Nanobody edits against a GNAT family acetyltransferase

The target is a GNAT family acetyltransferase from Actinomycetaceae: MAIKIVNEASKVVVDGMNRLLPQLSSSATSMSEEDVARFLEQPSTTLFVYTPDDDPDNILGMLTLVVFEIPTGIRAWVEDVVVAEETRGQGAGRQLVDASVEYAHKIGAKTVDLTSRPTREAANRLYRRTGFEQRETNVYRYNC

The starting nanobody, numbered sequentially rather than by an antibody scheme, is: EVQLVESGGGLVQAGGSLRLSCVASGITSGLDFMAWYRQPPGNERDWVATIRKGLKLYADSVKGRFTVSRDNAKNTLYLQMNSLEPEDTATYYCWDAIRDIWGQGTLVTVSS

In silico complex, binder last:
């Protein structure tokens, strides 16, 4: 199993992402190749994928890392972590998170943040095992 | 297959300038996600600058003095270093973040 960074859109990448997207949101719509290309062209985003070594076209997990600079430093956020149901329990989520954190550090980010609903017990255990600490802070949302 | 070779290092007086090059061979796609690191004598390798497509990020210690750029037609990453200080003395490495490949390094010595 390998973690790879995806830099260009392809049918393989589009199909793989579209297989995983419904697990993130029941209202998710399919992405076109043009949508994926636009997503990948954003300088601040990095897509990590989890694939078998002997079948690199079989995308079984993905993670989006967002890295940006603000006056107080370079920040990173983990978004849209998903692993295919058939590969759960194989450590894919841990490998994706570990790779993204190592990557963020290597490119100058001082911290890596994420949010997770309290009811997501397995995800929350994963984040603690990979070294994240729960912060005492509020997260507010404004619906536009 | 992909190799990175840095060049352009040398001895320079404080206040001077150098331009480092990192030439990639065996490339079938561009140098879209690259970084520069440096390792001062007896110290760990420190991040210097990152270029990802149009995004350029710099360590605080080099902001305003160093500029990263690339020429995809030549498969070359550059680091323009101006207003050099003795603390900039280090072996400089380029890194391809996509392939996780490092060059062999080029030594920069800044004399006071």

Every structure and binding outcome here is a prediction computed from a modelled interface, not a measurement.

Does S29N, in the binder's CDR1, improve or worsen predicted binding? Neither; it looks about neutral. Ser29 only grazes the target's Glu8, whereas the longer Asn29 forms a hydrogen bond with it. Meanwhile the binder's Asp32 loses its hydrogen bond to the target's Asn7, so the gain and the loss may cancel. The starting design remains the best design so far.

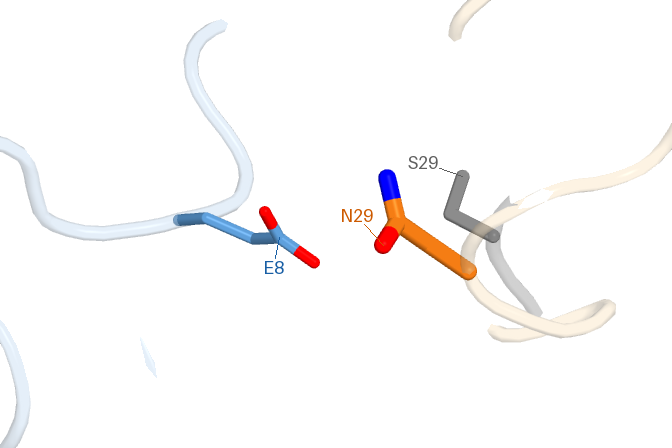
S29N is shown beside the target's Glu8, with the old side chain in gray, the new one in orange and the target in blue. These views use one predicted model apiece and draw its polar contacts as dashes; only those that persist from model to model count as bonds in the text.

Does R52N, in CDR2, hurt predicted binding? No, it helps. Arg52 lies against the target's Pro43 and hydrogen-bonds to the backbone of Thr45. Asn52 bonds instead to the backbone of Pro43 and to the target's Tyr103. The binder's Phe33 also gains contact with the target's Asn7, although Asp32 loses its bond to that residue and the binder's Lys53 stops resting against the target's Glu41. A compact amide may fit this spot better than a long, charged side chain. R52N is carried forward.

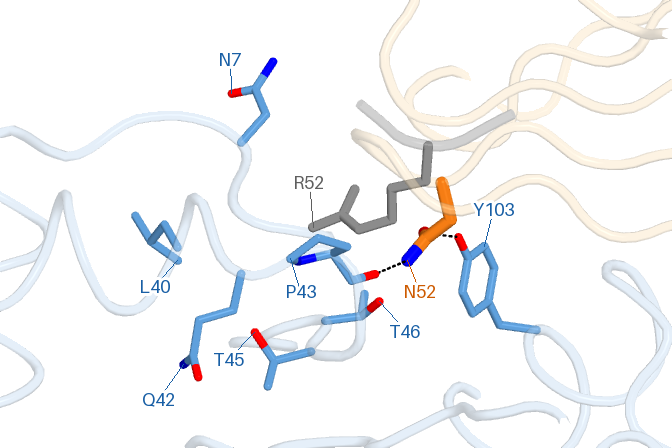
R52N is shown among target residues including Pro43, Thr45 and Tyr103.

Would one expect the candidate with K53V + L57F, both in CDR2, to bind less well than the best design so far? Yes, weaker binding is expected. Lys53 hydrogen-bonds to the backbone of the target's Asn7, while Val53 sits against the target's Pro43. Phe57 keeps the contacts of Leu57 with the target's Glu69 and Ile74 and adds Val67 and Phe68, and the binder's Leu55 now meets the target's Ser44. The wider contact may not repay the lost hydrogen bond, or the ring may fit awkwardly. Neither edit is kept.

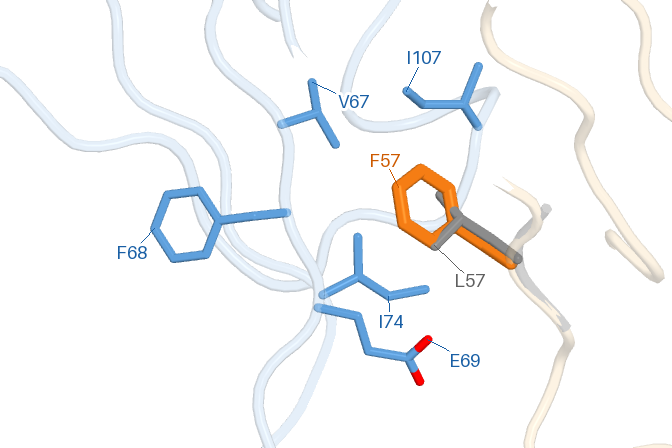
L57F is shown with the target's Val67, Phe68, Glu69, Ile74 and Ile107.

Is L55V + I98M predicted to improve on the best design so far? No, it is a large step backward. Leu55 in CDR2 touches the target's Pro43 and Val67, and Ile98 in CDR3 touches the target's Ile5 and Asn7. The edited binder cannot be placed reliably, so its new contacts are unknown. Both replacements are hydrophobic, which suggests that length and shape matter at one or both sites.

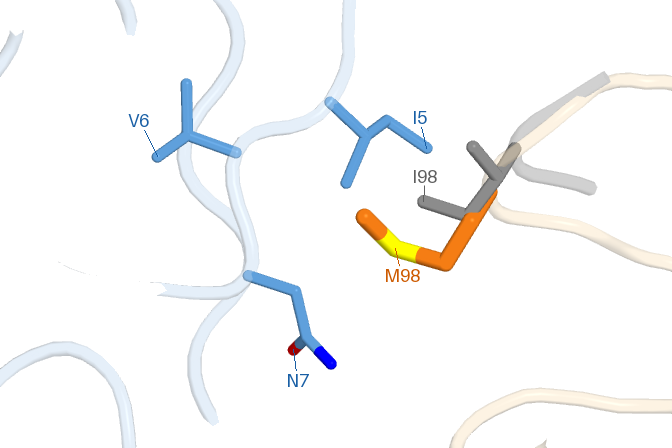
I98M is shown with the target's Ile5, Val6 and Asn7.

What does S29N + T50V do to the predicted strength of the complex? It weakens it greatly. Thr50 in CDR2 rests against the target's Ile107 and hydrogen-bonds to its backbone. Valine is similar in size and keeps the contact, but has no hydroxyl for the bond. Ser29 skims the target's Asn7 and Glu8, and Asn29 skims only Glu8. The binder's Asn52 loses its bond to the target's Tyr103, Phe33 trades the target's Ile5 and Asn7 for Tyr103, and Lys53 regains the target's Glu41. Since S29N is about neutral in the starting design, suspicion falls on T50V, though it is not tested alone.

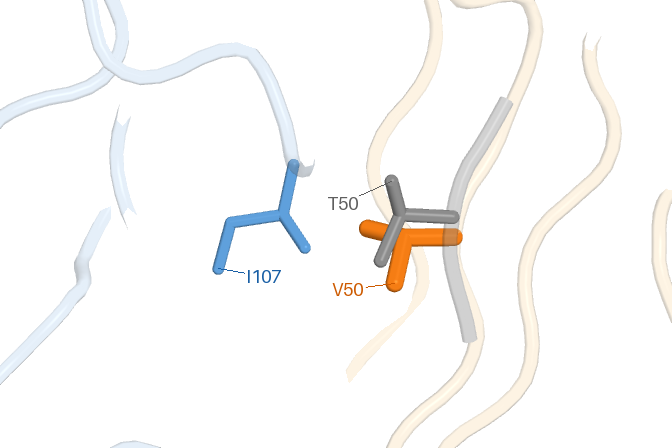
T50V is shown beside the target's Ile107.

Does L57Q improve or worsen modelled binding? It worsens it sharply. Leu57 lies against the target's Glu69 and Ile74, both in strands, and with glutamine no dependable arrangement of the complex emerges. A polar amide is probably a poor substitute for leucine against Ile74 and the carbon portion of Glu69.

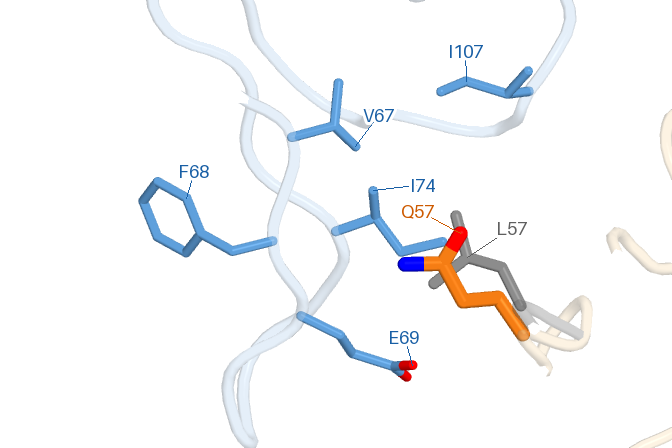
L57Q is shown among target residues including Val67, Glu69 and Ile74.

Does F33W + W95D hurt predicted binding? Yes, it hurts badly. Phe33 in CDR1 contacts the target's Ile5 and Asn7, while Trp95 in CDR3 covers Tyr103 and Lys106 on a target helix. This candidate's position on the target is too uncertain for contacts to be read. The larger ring may crowd position 33, or the small, charged aspartate may leave the helix uncovered; the two effects cannot be separated.

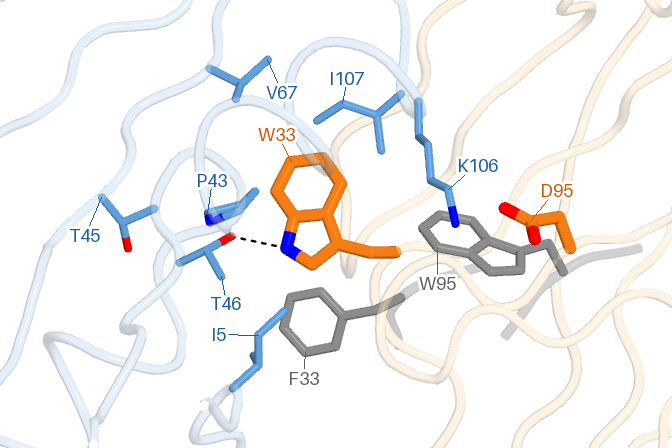
F33W + W95D is shown with target residues including Ile5, Thr46, Lys106 and Ile107.

Would one anticipate that L57K + A97Q binds less well than the best design so far? Yes, much weaker binding is predicted. The edits replace Leu57, next to the target's Glu69 and Ile74, and Ala97 in CDR3, next to the target's Tyr103. Lysine could in principle pair with Glu69, but the model yields no trustworthy complex. Putting a long polar side chain in place of a nonpolar one may be costly at either site.

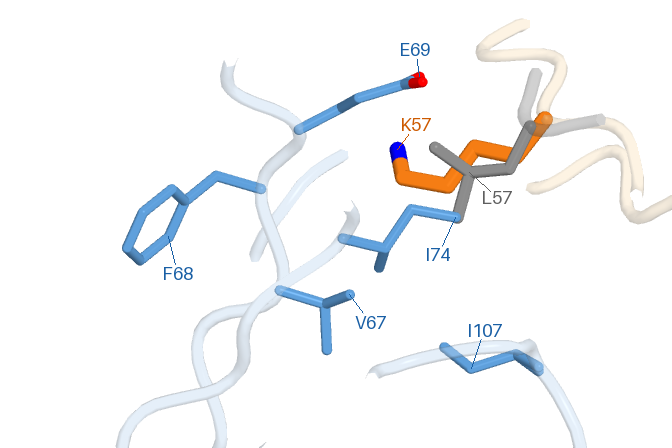
L57K is shown with target residues including Phe68, Glu69 and Ile74.

Is L57R predicted to be an improvement on the best design so far? No, it is a major step backward. Where leucine meets the target's Glu69 and Ile74, arginine leaves the binder without a credible placement. This time the positive charge is introduced alone, and the result suggests that a nearby glutamate is not reason enough to give up a hydrophobic contact.

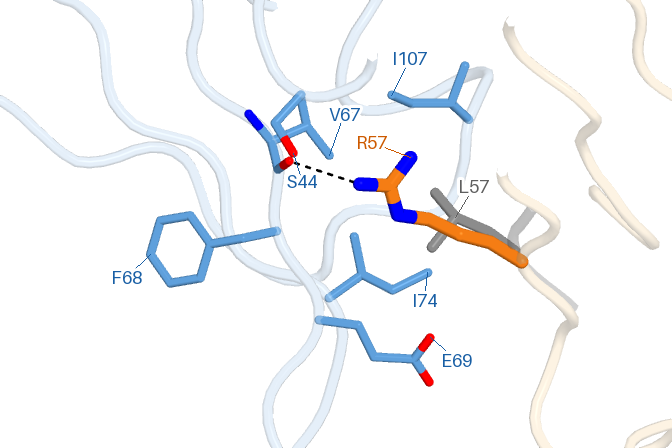
L57R is shown with target residues including Ser44, Glu69 and Ile74.

What does N52Y do to the computed strength of the complex? It weakens it severely. Asn52 hydrogen-bonds to the target's Pro43 backbone and Tyr103, and with tyrosine the binding geometry is unresolved. Tyrosine can also form hydrogen bonds, but its hydroxyl sits at the far end of a rigid ring, probably too far out to serve the same partners.

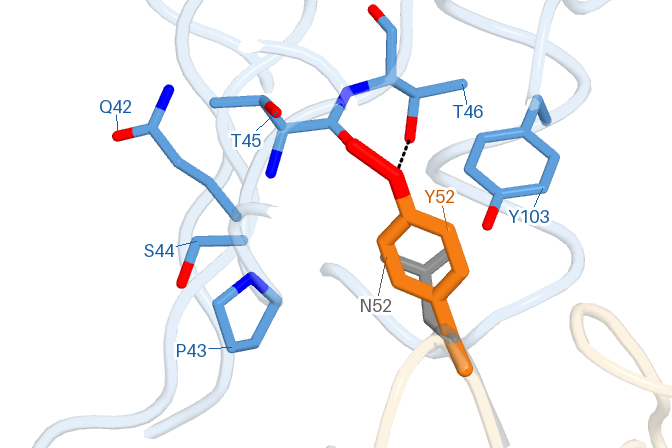
N52Y is shown with the target's Gln42 through Thr46 and Tyr103.

Does T50W + N52M improve or worsen predicted binding? It worsens it by a wide margin. Thr50 bonds to the backbone of the target's Ile107, and Asn52 to the target's Pro43 backbone and Tyr103. Both small polar side chains give way to larger, mostly nonpolar ones, and no reliable new contacts can be assigned. Crowding and lost hydrogen bonds are both plausible causes.

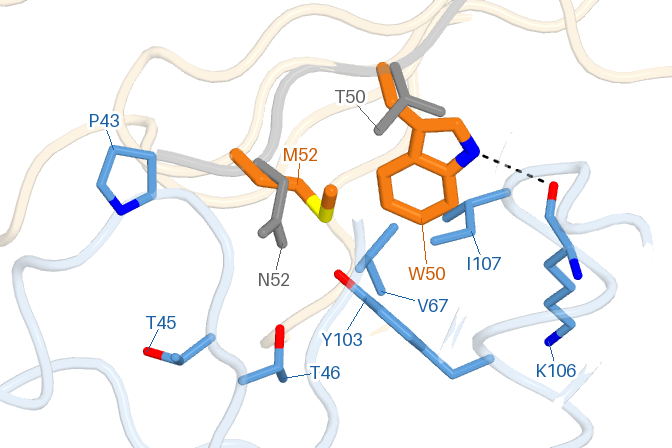
T50W + N52M is shown with target residues including Pro43, Tyr103 and Ile107.

Does N52G + I98E hurt modelled binding? Yes, greatly, and the model cannot settle how this candidate sits on the target. Glycine has no side chain to replace the bonds from Asn52 to the target's Pro43 and Tyr103. Glutamate brings a charge to the place where Ile98 meets the target's Ile5 and Asn7. Either change could account for the decline.

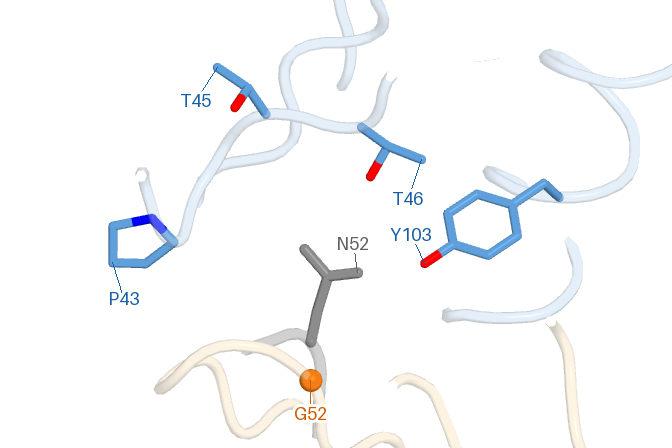
N52G is shown with the target's Pro43, Thr45, Thr46 and Tyr103.

Would one expect T50F + K56I, both in CDR2, to bind less well than the best design so far? No, better binding is predicted. Phe50 gives up threonine's hydrogen bond to the backbone of the target's Ile107, but lies against both Ile107 and Tyr103, a helical turn apart. Lys56 has no lasting target contact, and Ile56 only brushes the target's Glu69. The binder's Phe33 gains contact with Tyr103 and Lys53 with the target's Glu41, while Asn52 loses its bond to Tyr103 and Trp95 its contact with that ring.

A phenyl ring may cover enough of the helix to repay the lost hydroxyl, where valine may be too small and tryptophan too large. However, each of those edits comes with a partner, and a contribution from Ile56 cannot be excluded. Both edits are carried forward alongside R52N.

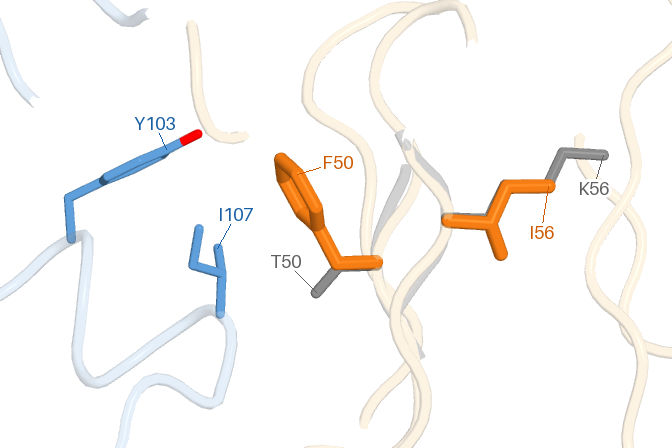
T50F + K56I is shown with the target's Tyr103 and Ile107.

Is F33L + A97I predicted to improve on the best design so far? No, it is a large step backward. Phe33 now spans the target's Ile5, Asn7, Thr46 and Tyr103, whereas Leu33 makes only glancing contact with Ile5, Asn7 and Tyr103. Ile97 touches Tyr103 as alanine does. The binder's Asp100 loses its salt bridge to the target's Lys106, although Trp47 gains contact with that lysine and Asp60 pairs with the target's Lys110. Losing the broad aromatic contact is a likely cost, and extra bulk at position 97 may add to it.

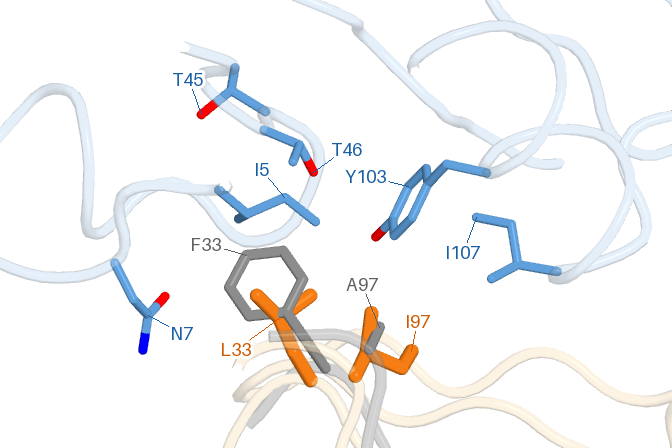
F33L + A97I is shown with target residues including Ile5, Asn7, Thr46 and Tyr103.

What does L57I do to the predicted strength of the complex? It weakens it greatly. Isoleucine meets the target's Glu69 and Ile74 just as leucine does, so the contacts do not explain the result. Moving the branch closer to the backbone may disturb the local fit, which would mean that hydrophobic character alone is not enough here.

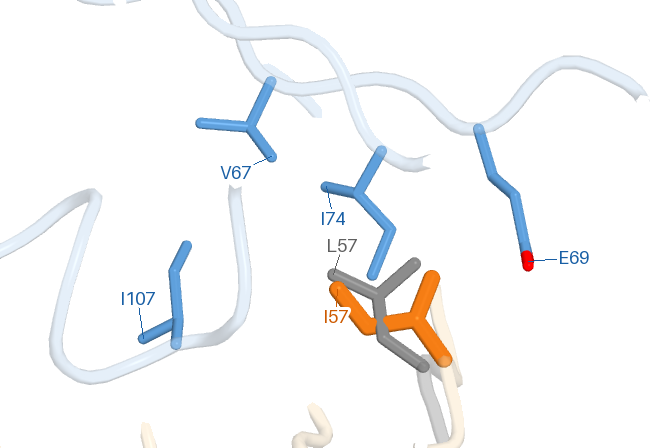
L57I is shown with the target's Val67, Glu69, Ile74 and Ile107.

Does W95E improve or worsen computed binding? It makes it much worse. Trp95 lies along the target's Lys106, and Glu95 forms a salt bridge with it instead. The binder's Trp47 also gains contact with Lys106, but Asp100 loses its own bridge there. In the same CDR3 loop, Ala97 parts from the target's Tyr103 and Ile98 from the target's Ile5. The new charge pair seems merely to replace an existing one, while the loop loses support from the large ring.

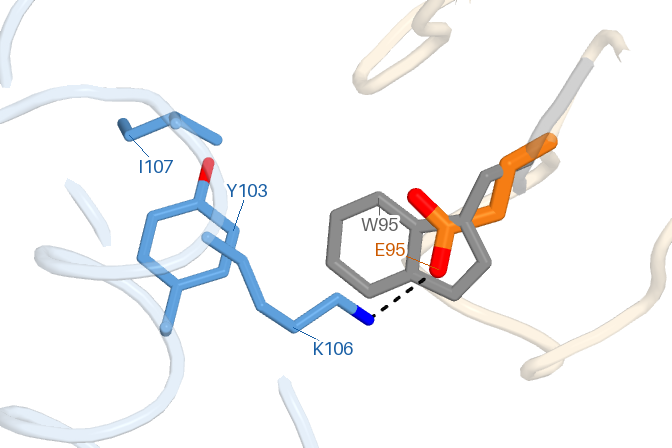
W95E is shown with the target's Tyr103, Lys106 and Ile107.

Does G54M, in CDR2, hurt predicted binding? Yes, it hurts a great deal. Glycine and methionine both only graze the target's Pro43, and the binder's Trp47 gains contact with the target's Lys106, so the contacts offer no clear cause. Glycine permits backbone angles that other residues resist, and this loop may depend on that freedom.

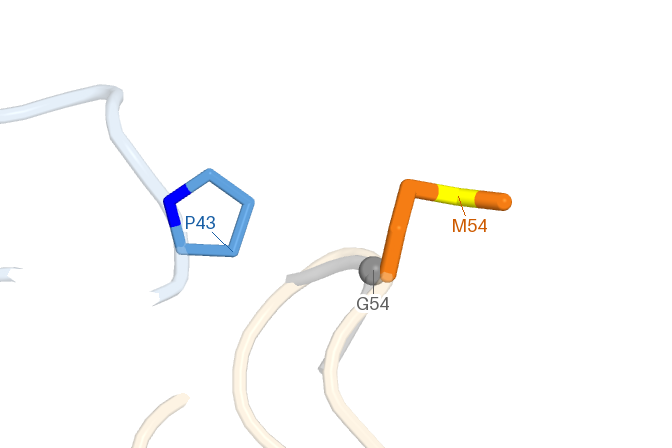
G54M is shown beside the target's Pro43.

Would one anticipate that F33P + L55N binds less well than the best design so far? Yes, far weaker binding is expected. Pro33 keeps contact with the target's Tyr103 but loses phenylalanine's reach to Ile5, Asn7 and Thr46. Asn55 stays against the target's Pro43, like Leu55, and adds a hydrogen bond to the backbone of the target's Val67. That bond probably cannot offset the missing ring or proline's constraint on the backbone, though neither edit is isolated. Neither is kept.

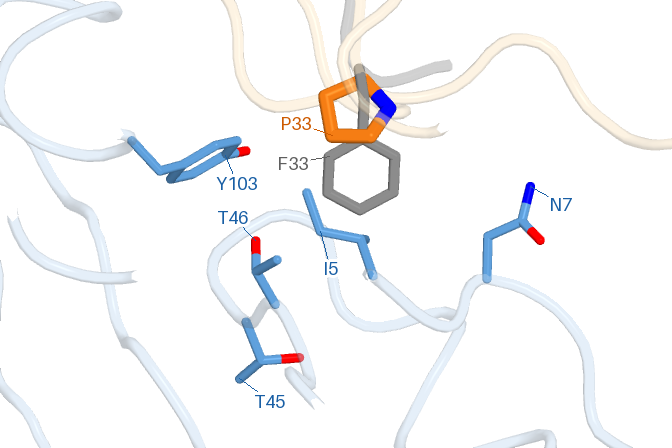
F33P is shown with the target's Ile5, Asn7, Thr45, Thr46 and Tyr103.

The best design overall carries T50F + R52N + K56I. It is predicted to bind far better than the starting design, with moderate confidence in its modelled interface. Its sequence is: EVQLVESGGGLVQAGGSLRLSCVASGITSGLDFMAWYRQPPGNERDWVAFINKGLILYADSVKGRFTVSRDNAKNTLYLQMNSLEPEDTATYYCWDAIRDIWGQGTLVTVSS

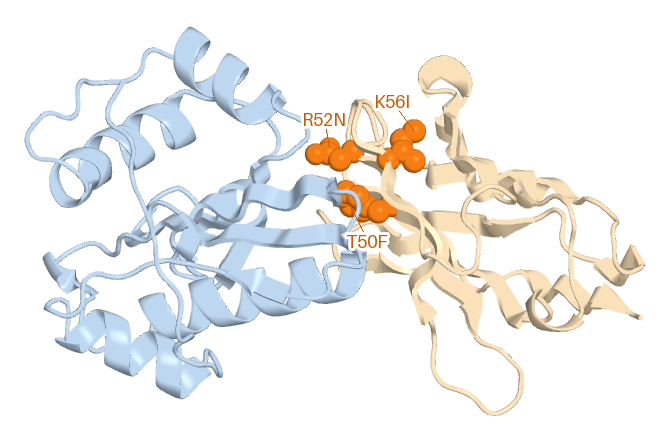
The whole final complex is shown with the target in pale blue, the binder in pale orange and the side chains of T50F + R52N + K56I as orange spheres.

What does this target want from a binder? The predictions favor aromatic cover over the target helix bearing Tyr103, Lys106 and Ile107. On the binder, Phe50 meets Tyr103 and Ile107, Trp95 lies along Lys106, and Phe33 reaches from Tyr103 to the target's Ile5, Asn7 and Thr46. The binder's Ala97 and Ile98 add nonpolar contacts nearby. Several untested binder residues also take part: framework Tyr37 and Trp47 touch the same helix, while Asp100 and Lys63 form salt bridges with the target's Lys106 and Glu69, respectively.

In the binder's CDR2, the predictions favor a short amide at 52 that bonds to the target's Pro43 backbone, glycine at 54 and specifically leucine at 57. Lys53 and Leu55 stay against the target's Pro43, and Ile56 is supported only in combination with Phe50. The predictions argue against polar, charged or differently branched side chains at 57, a bulky ring at 52, and trading Trp95 for an acid, even one that gains a salt bridge. Replacing Phe33 also looks unfavorable, although that evidence comes only from paired edits.